The target was a KTSC domain-containing protein from Pseudomonadota, possibly just one domain of it: MYHPYLDLNNDSGILQYQFDDTSIEVVFGNGYFRHYLYTYHSAGANNVERMKQLASQGDGLNSYIMRYCRNSYANRW

The starting design was a 92-residue helical minibinder: SKEGERALRKFLRRIRFLAKFFSEEDEREAERLERMAREGGDKEELFRELERHARKIYFKMFIRSGYSEEEARKEAKKAVELILRKIKRKLQ

The site covered the target's N-terminal stretch, from Met1 through Pro4, a loop carrying Leu6, Asp7, Leu8 and Asn10, and the strand residues Leu15 and Gln16, plus nearby Gly29. The binder met it with helices 1, 3 and 4 and the loop after helix 3. All structures here, and every gain, loss or tie, were computed rather than measured.

## Candidate 1: position 21

Leucine in place of Phe21, in binder helix 1, was computed to be strongly unfavorable. The ring had rested against target Leu15 and Gly29, whereas leucine found no lasting contact, perhaps for lack of reach in this pose. Binder Arg14 also lost its hydrogen bond to the target's Ser12 backbone.

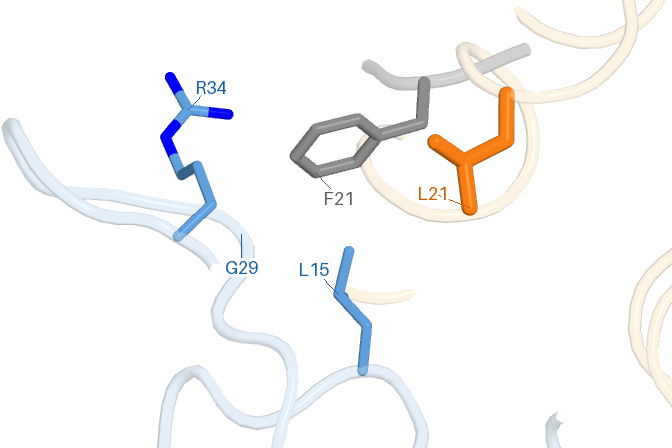
Leucine in place of Phe21 near target Leu15, Gly29 and Arg34, with the old side chain gray, the new one orange and target residues blue. Dashes in these pictures mark polar contacts in a single prediction; the text follows the consensus of the predictions, so the two can differ.

## Candidate 2: position 62

With histidine in place of Phe62 in helix 3, predicted binding was stronger, and this became the best design so far. Phenylalanine had touched target Pro4 and Leu6, while the smaller, more polar ring kept only Pro4. The contacts don't explain the gain.

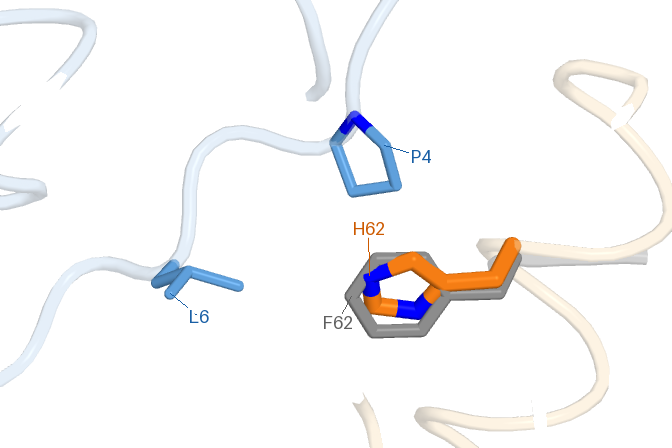
Histidine in place of Phe62, beside target Pro4 and Leu6.

## Candidate 3: positions 17 and 86

Leucine in place of Phe17 and alanine in place of Lys86 were predicted to be severely damaging. No reliable binding arrangement emerged. Phe17 had covered target Gly13, Leu15 and Gly29, and Lys86 in helix 4 had hydrogen-bonded to target Asn9. Either loss could have mattered.

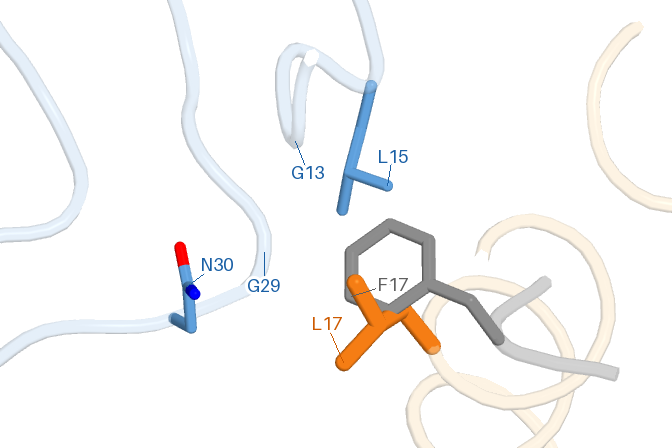
Leucine in place of Phe17, with target Gly13, Leu15, Gly29 and Asn30.

## Candidate 4: positions 17 and 62

Combining leucine in place of Phe17 with phenylalanine in place of His62 scored far below the best design so far. Leu17 held target Leu15 and Gly29 but missed Gly13, and Phe62 touched target Leu6 instead of Pro4. A flat ring may cover exposed glycines better, though undoing the earlier gain at 62 clouded the comparison.

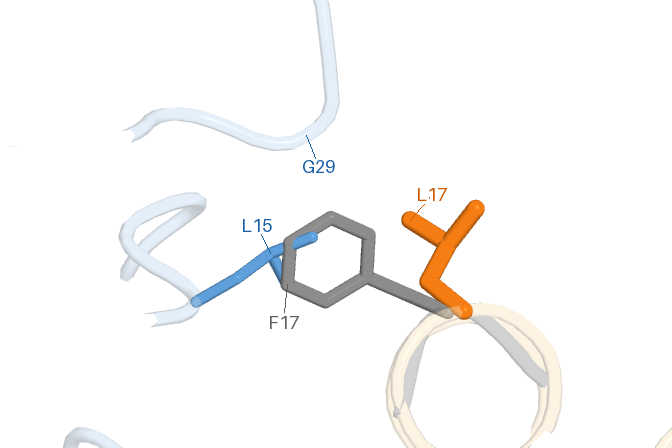
Leucine in place of Phe17 near target Leu15 and Gly29, with the old binder laid onto the new pose.

## Candidate 5: position 83

Glutamate in place of Ile83, in helix 4, badly underperformed in silico. It still touched target Leu8 and added a hydrogen bond to target Asn10, but binder Tyr58 and Ala79 both lost target Leu6. A charge beside those leucines probably disturbed the hydrophobic packing.

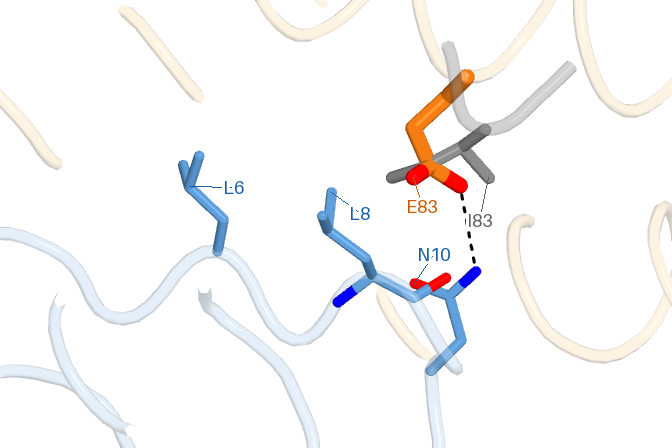
Glutamate in place of Ile83, with target Leu6, Leu8 and Asn10.

## Candidate 6: positions 10 and 67

Predicted binding was much weaker with glycine in place of Lys10 and isoleucine in place of Tyr67. The complex could not be modelled with confidence. Lys10 had engaged target Asn9 and Asn10, while Tyr67, in the loop, had hydrogen-bonded to target His3 and leaned on Pro4. Isoleucine has no hydroxyl, and glycine may also have loosened helix 1.

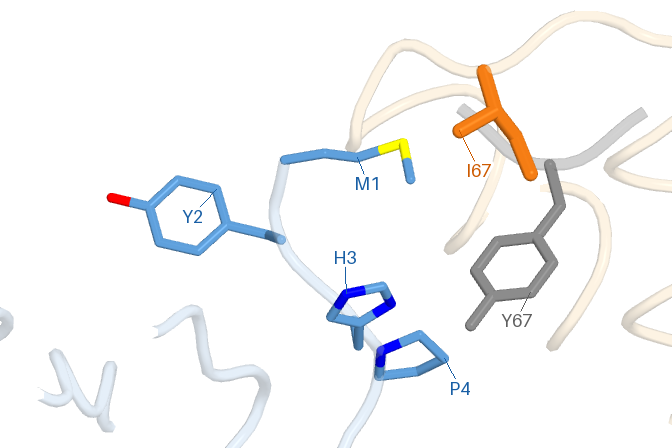
Isoleucine in place of Tyr67, with target Met1, Tyr2, His3 and Pro4.

## Candidate 7: positions 18 and 67

Tyrosine in place of Leu18 plus tryptophan in place of Tyr67 was computed to be highly unfavorable. The binder's placement became uncertain. Leu18 had only grazed target Leu15, and Tyr67 had fitted against target His3 and Pro4. Either larger side chain may have caused crowding.

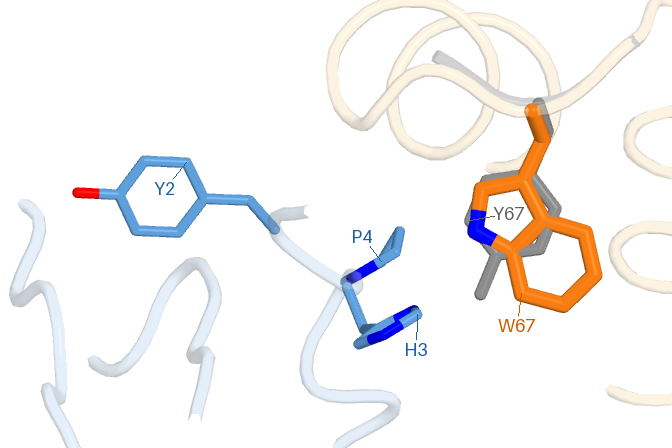
Tryptophan in place of Tyr67 near target Tyr2, His3 and Pro4, with the variant laid onto the earlier pose.

## Candidate 8: positions 21 and 67

The candidate with isoleucine in place of Phe21 and tryptophan in place of Tyr67 scored well below the best design so far. Ile21 kept target Leu15 but not Gly29. Trp67 lay against target Met1 and His3 and bonded to the Tyr2 backbone, giving up Pro4 and the His3 hydrogen bond. The new contacts evidently did not compensate.

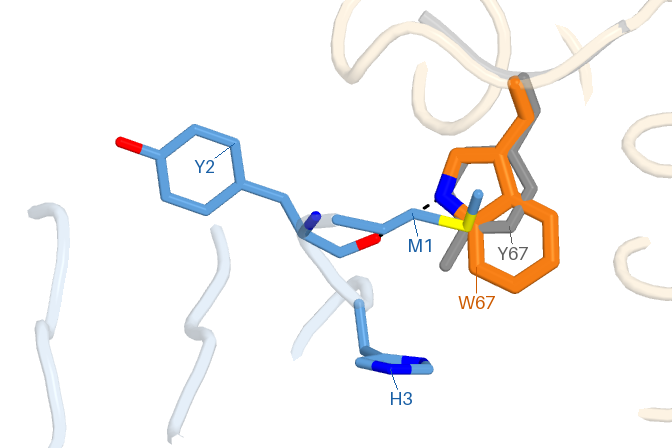
Tryptophan in place of Tyr67 near target Met1, Tyr2 and His3, with the old binder laid onto the new pose.

## Candidate 9: positions 14 and 82

Histidine in place of Arg14, together with valine in place of Leu82, underperformed in silico. Arginine had formed a salt bridge with target Asp7 and hydrogen bonds to the backbone of Tyr5, Ser12 and Ile14. The shorter histidine bonded only to Asp7, and Val82 fell away from target Leu8. Both swaps plausibly cost reach.

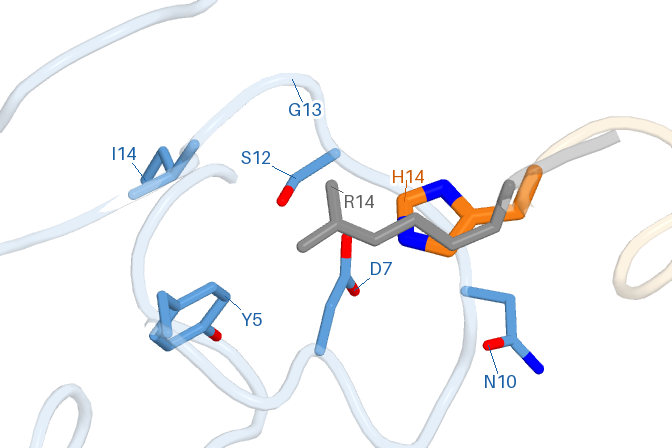
Histidine in place of Arg14, with target Tyr5, Asp7, Asn10, Ser12, Gly13 and Ile14.

## Candidate 10: positions 21 and 86

Leucine in place of Phe21 with arginine in place of Lys86 was predicted to be advantageous, and both were carried forward. Leu21 kept target Leu15. Arg86 traded the hydrogen bond to target Asn9 for packing on Leu8 and a salt bridge with Asp59, which suited its long, charged side chain. Leu21 had fared poorly in candidate 1, so Arg86, the His62 now present, or both may have changed its effect.

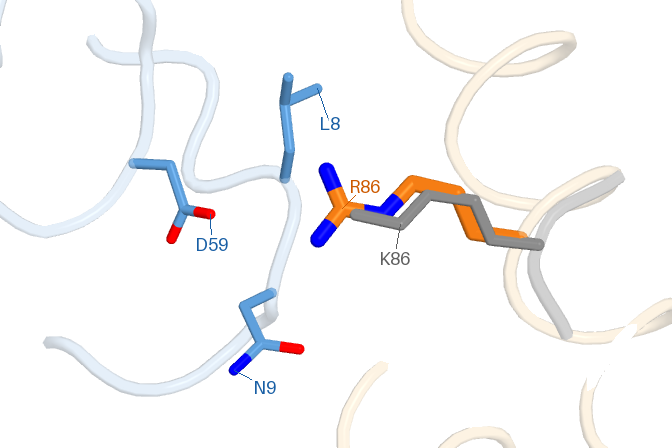
Arginine in place of Lys86, with target Leu8, Asn9 and Asp59.

## Candidate 11: positions 17 and 65

Aspartate in place of Phe17 and alanine in place of Ser65 left predicted binding far weaker. Asp17 lost the target's Gly13, Leu15 and Gly29 patch, a largely nonpolar surface unlikely to welcome a charge. Ala65, in helix 3, kept target Pro4 but lost Tyr2.

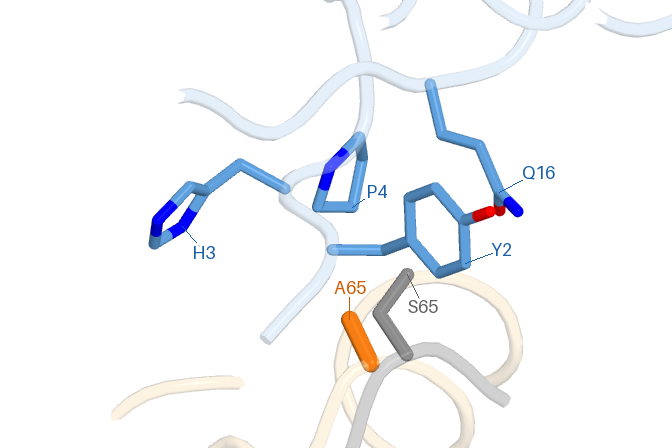
Alanine in place of Ser65, with target Tyr2, His3, Pro4 and Gln16.

## Candidate 12: positions 14 and 58

Glutamine in place of Arg14, paired with phenylalanine in place of Tyr58, was predicted to be very damaging. No dependable complex resulted. Glutamine lacked the charge to pair with target Asp7, and phenylalanine lacked the hydroxyl that had bonded to the target's Leu6 backbone. The pair probably removed key polar anchors on that loop.

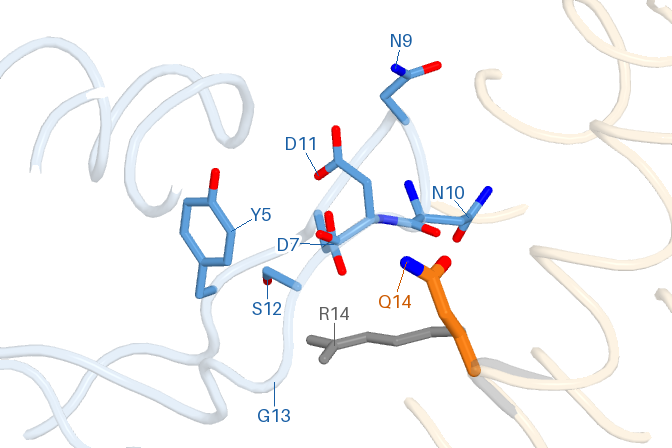
Glutamine in place of Arg14 near target Tyr5, Asp7, Asn10 and Ser12, with the variant laid onto the earlier pose.

## Candidate 13: positions 58 and 62

Phenylalanine in place of both Tyr58 and His62 fell far short of the best design so far in silico. Phe62 kept target Pro4, but Phe58 lost the hydrogen bond to target Leu6 and only brushed it. Binder Arg14 also shifted away from the target's Ser12 and Ile14 backbone. The hydroxyl may have helped align the interface, though it was not tested alone.

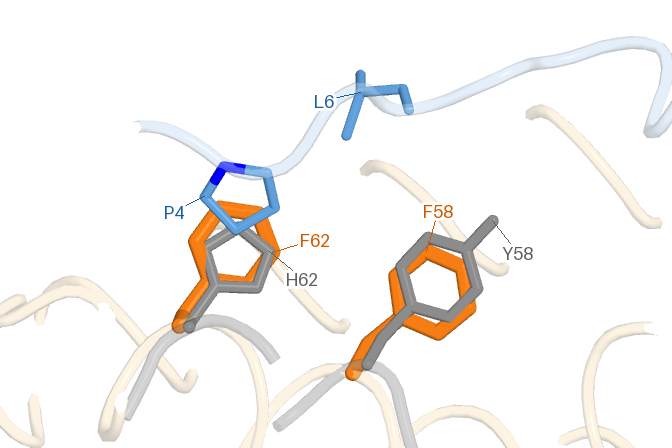
Phenylalanine in place of His62 and Tyr58, beside target Pro4 and Leu6.

## Candidate 14: positions 11 and 64

Tyrosine in place of Phe11 and glutamine in place of Arg64 were computed to be markedly unfavorable. Tyr11 still packed against target Asn10, but Gln64 dropped arginine's hydrogen bond to target Gln16. Binder Tyr58 also stopped packing on target Leu6, suggesting a wider disturbance.

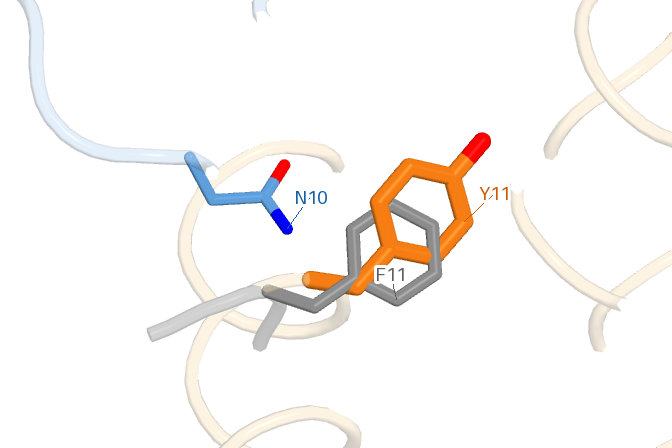
Tyrosine in place of Phe11, beside target Asn10.

## Candidate 15: positions 13 and 61

With lysine in place of Arg13 and leucine in place of Met61, the candidate outperformed the best design so far in silico and replaced it. Neither residue at 13 steadily touched the target. Leu61 kept target Pro4 and exchanged Leu15 for Gln16, while binder Ser65 gained a backbone-to-backbone hydrogen bond with target Tyr2. Leucine may have seated helix 3 better, but its effect was not isolated.

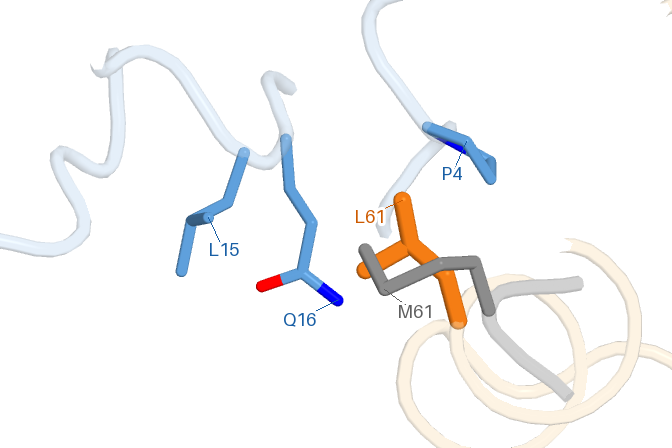
Leucine in place of Met61, with target Pro4, Leu15 and Gln16.

## Candidate 16: positions 11 and 65

Predicted binding dropped sharply with leucine in place of Phe11 and asparagine in place of Ser65. Leu11 retained target Asn10. Asn65 touched target Tyr2, Pro4 and Gln16 but lost serine's hydrogen bonds to Tyr2 and Gln16, perhaps being too large to sit as close.

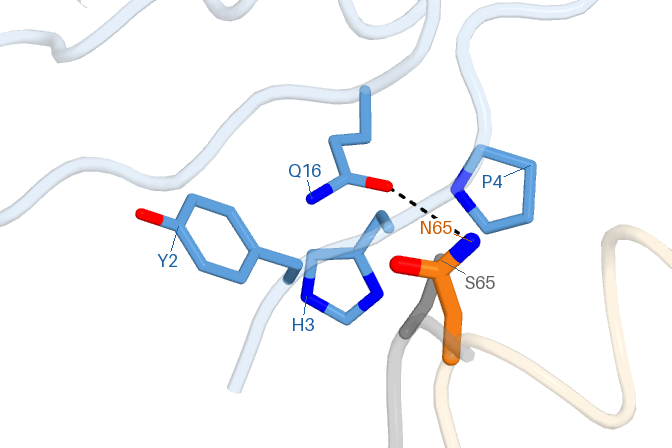
Asparagine in place of Ser65, with target Tyr2, His3, Pro4 and Gln16.

## Candidate 17: position 65

Leucine in place of Ser65, on its own, scored below the best design so far. It packed against target Tyr2, His3, Pro4 and Gln16, yet the same hydrogen bonds disappeared. Serine's small size and hydroxyl seemed more useful here than extra packing.

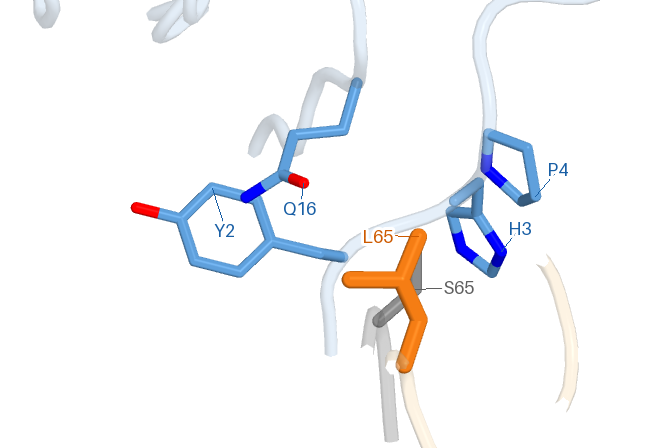
Leucine in place of Ser65, with target Tyr2, His3, Pro4 and Gln16.

## Candidate 18: position 14

Methionine in place of Arg14 was predicted to be severely damaging. No trustworthy binding arrangement remained. Methionine is long but can neither pair with target Asp7 nor donate side-chain hydrogen bonds, so the loop probably needed arginine's charged, polar tip.

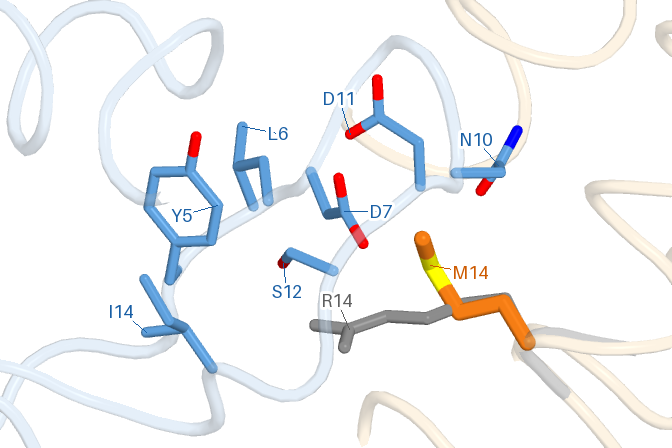
Methionine in place of Arg14 near target Tyr5, Asp7, Ser12 and Ile14, with the variant laid onto the earlier pose.

## The final design

Candidate 15 was the overall best, with a confidently modelled interface and much stronger predicted binding than the start. It carried Lys13, Leu21, Leu61, His62 and Arg86.

Final sequence: SKEGERALRKFLKRIRFLAKLFSEEDEREAERLERMAREGGDKEELFRELERHARKIYFKLHIRSGYSEEEARKEAKKAVELILRRIKRKLQ

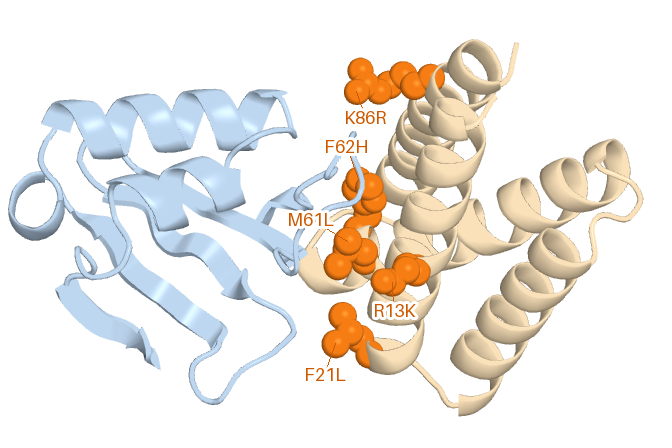
The final complex, with the target pale blue, the binder pale orange and side chains that differ from the start as orange spheres.

The predictions favored arginine at binder position 14, pairing with target Asp7 and bonding to the surrounding backbone. They also favored an aromatic ring at 17 over target Gly13, Leu15 and Gly29, and tyrosines at 58 and 67 for target Leu6 and His3, although those swaps were only tested in pairs.

Around target Pro4, the preferred binder residues were leucine at 61, histidine at 62 and a small, hydrogen-bonding serine at 65. Target Leu8 suited hydrophobic partners at 82 and 83, with a basic residue at 86, where arginine ended up bonding to target Asn9. Leucine at 21 depended on its context.

The predictions argued against acids facing the nonpolar patches, bulk at 65, and any loss of the hydrogen bonds to the target's backbone.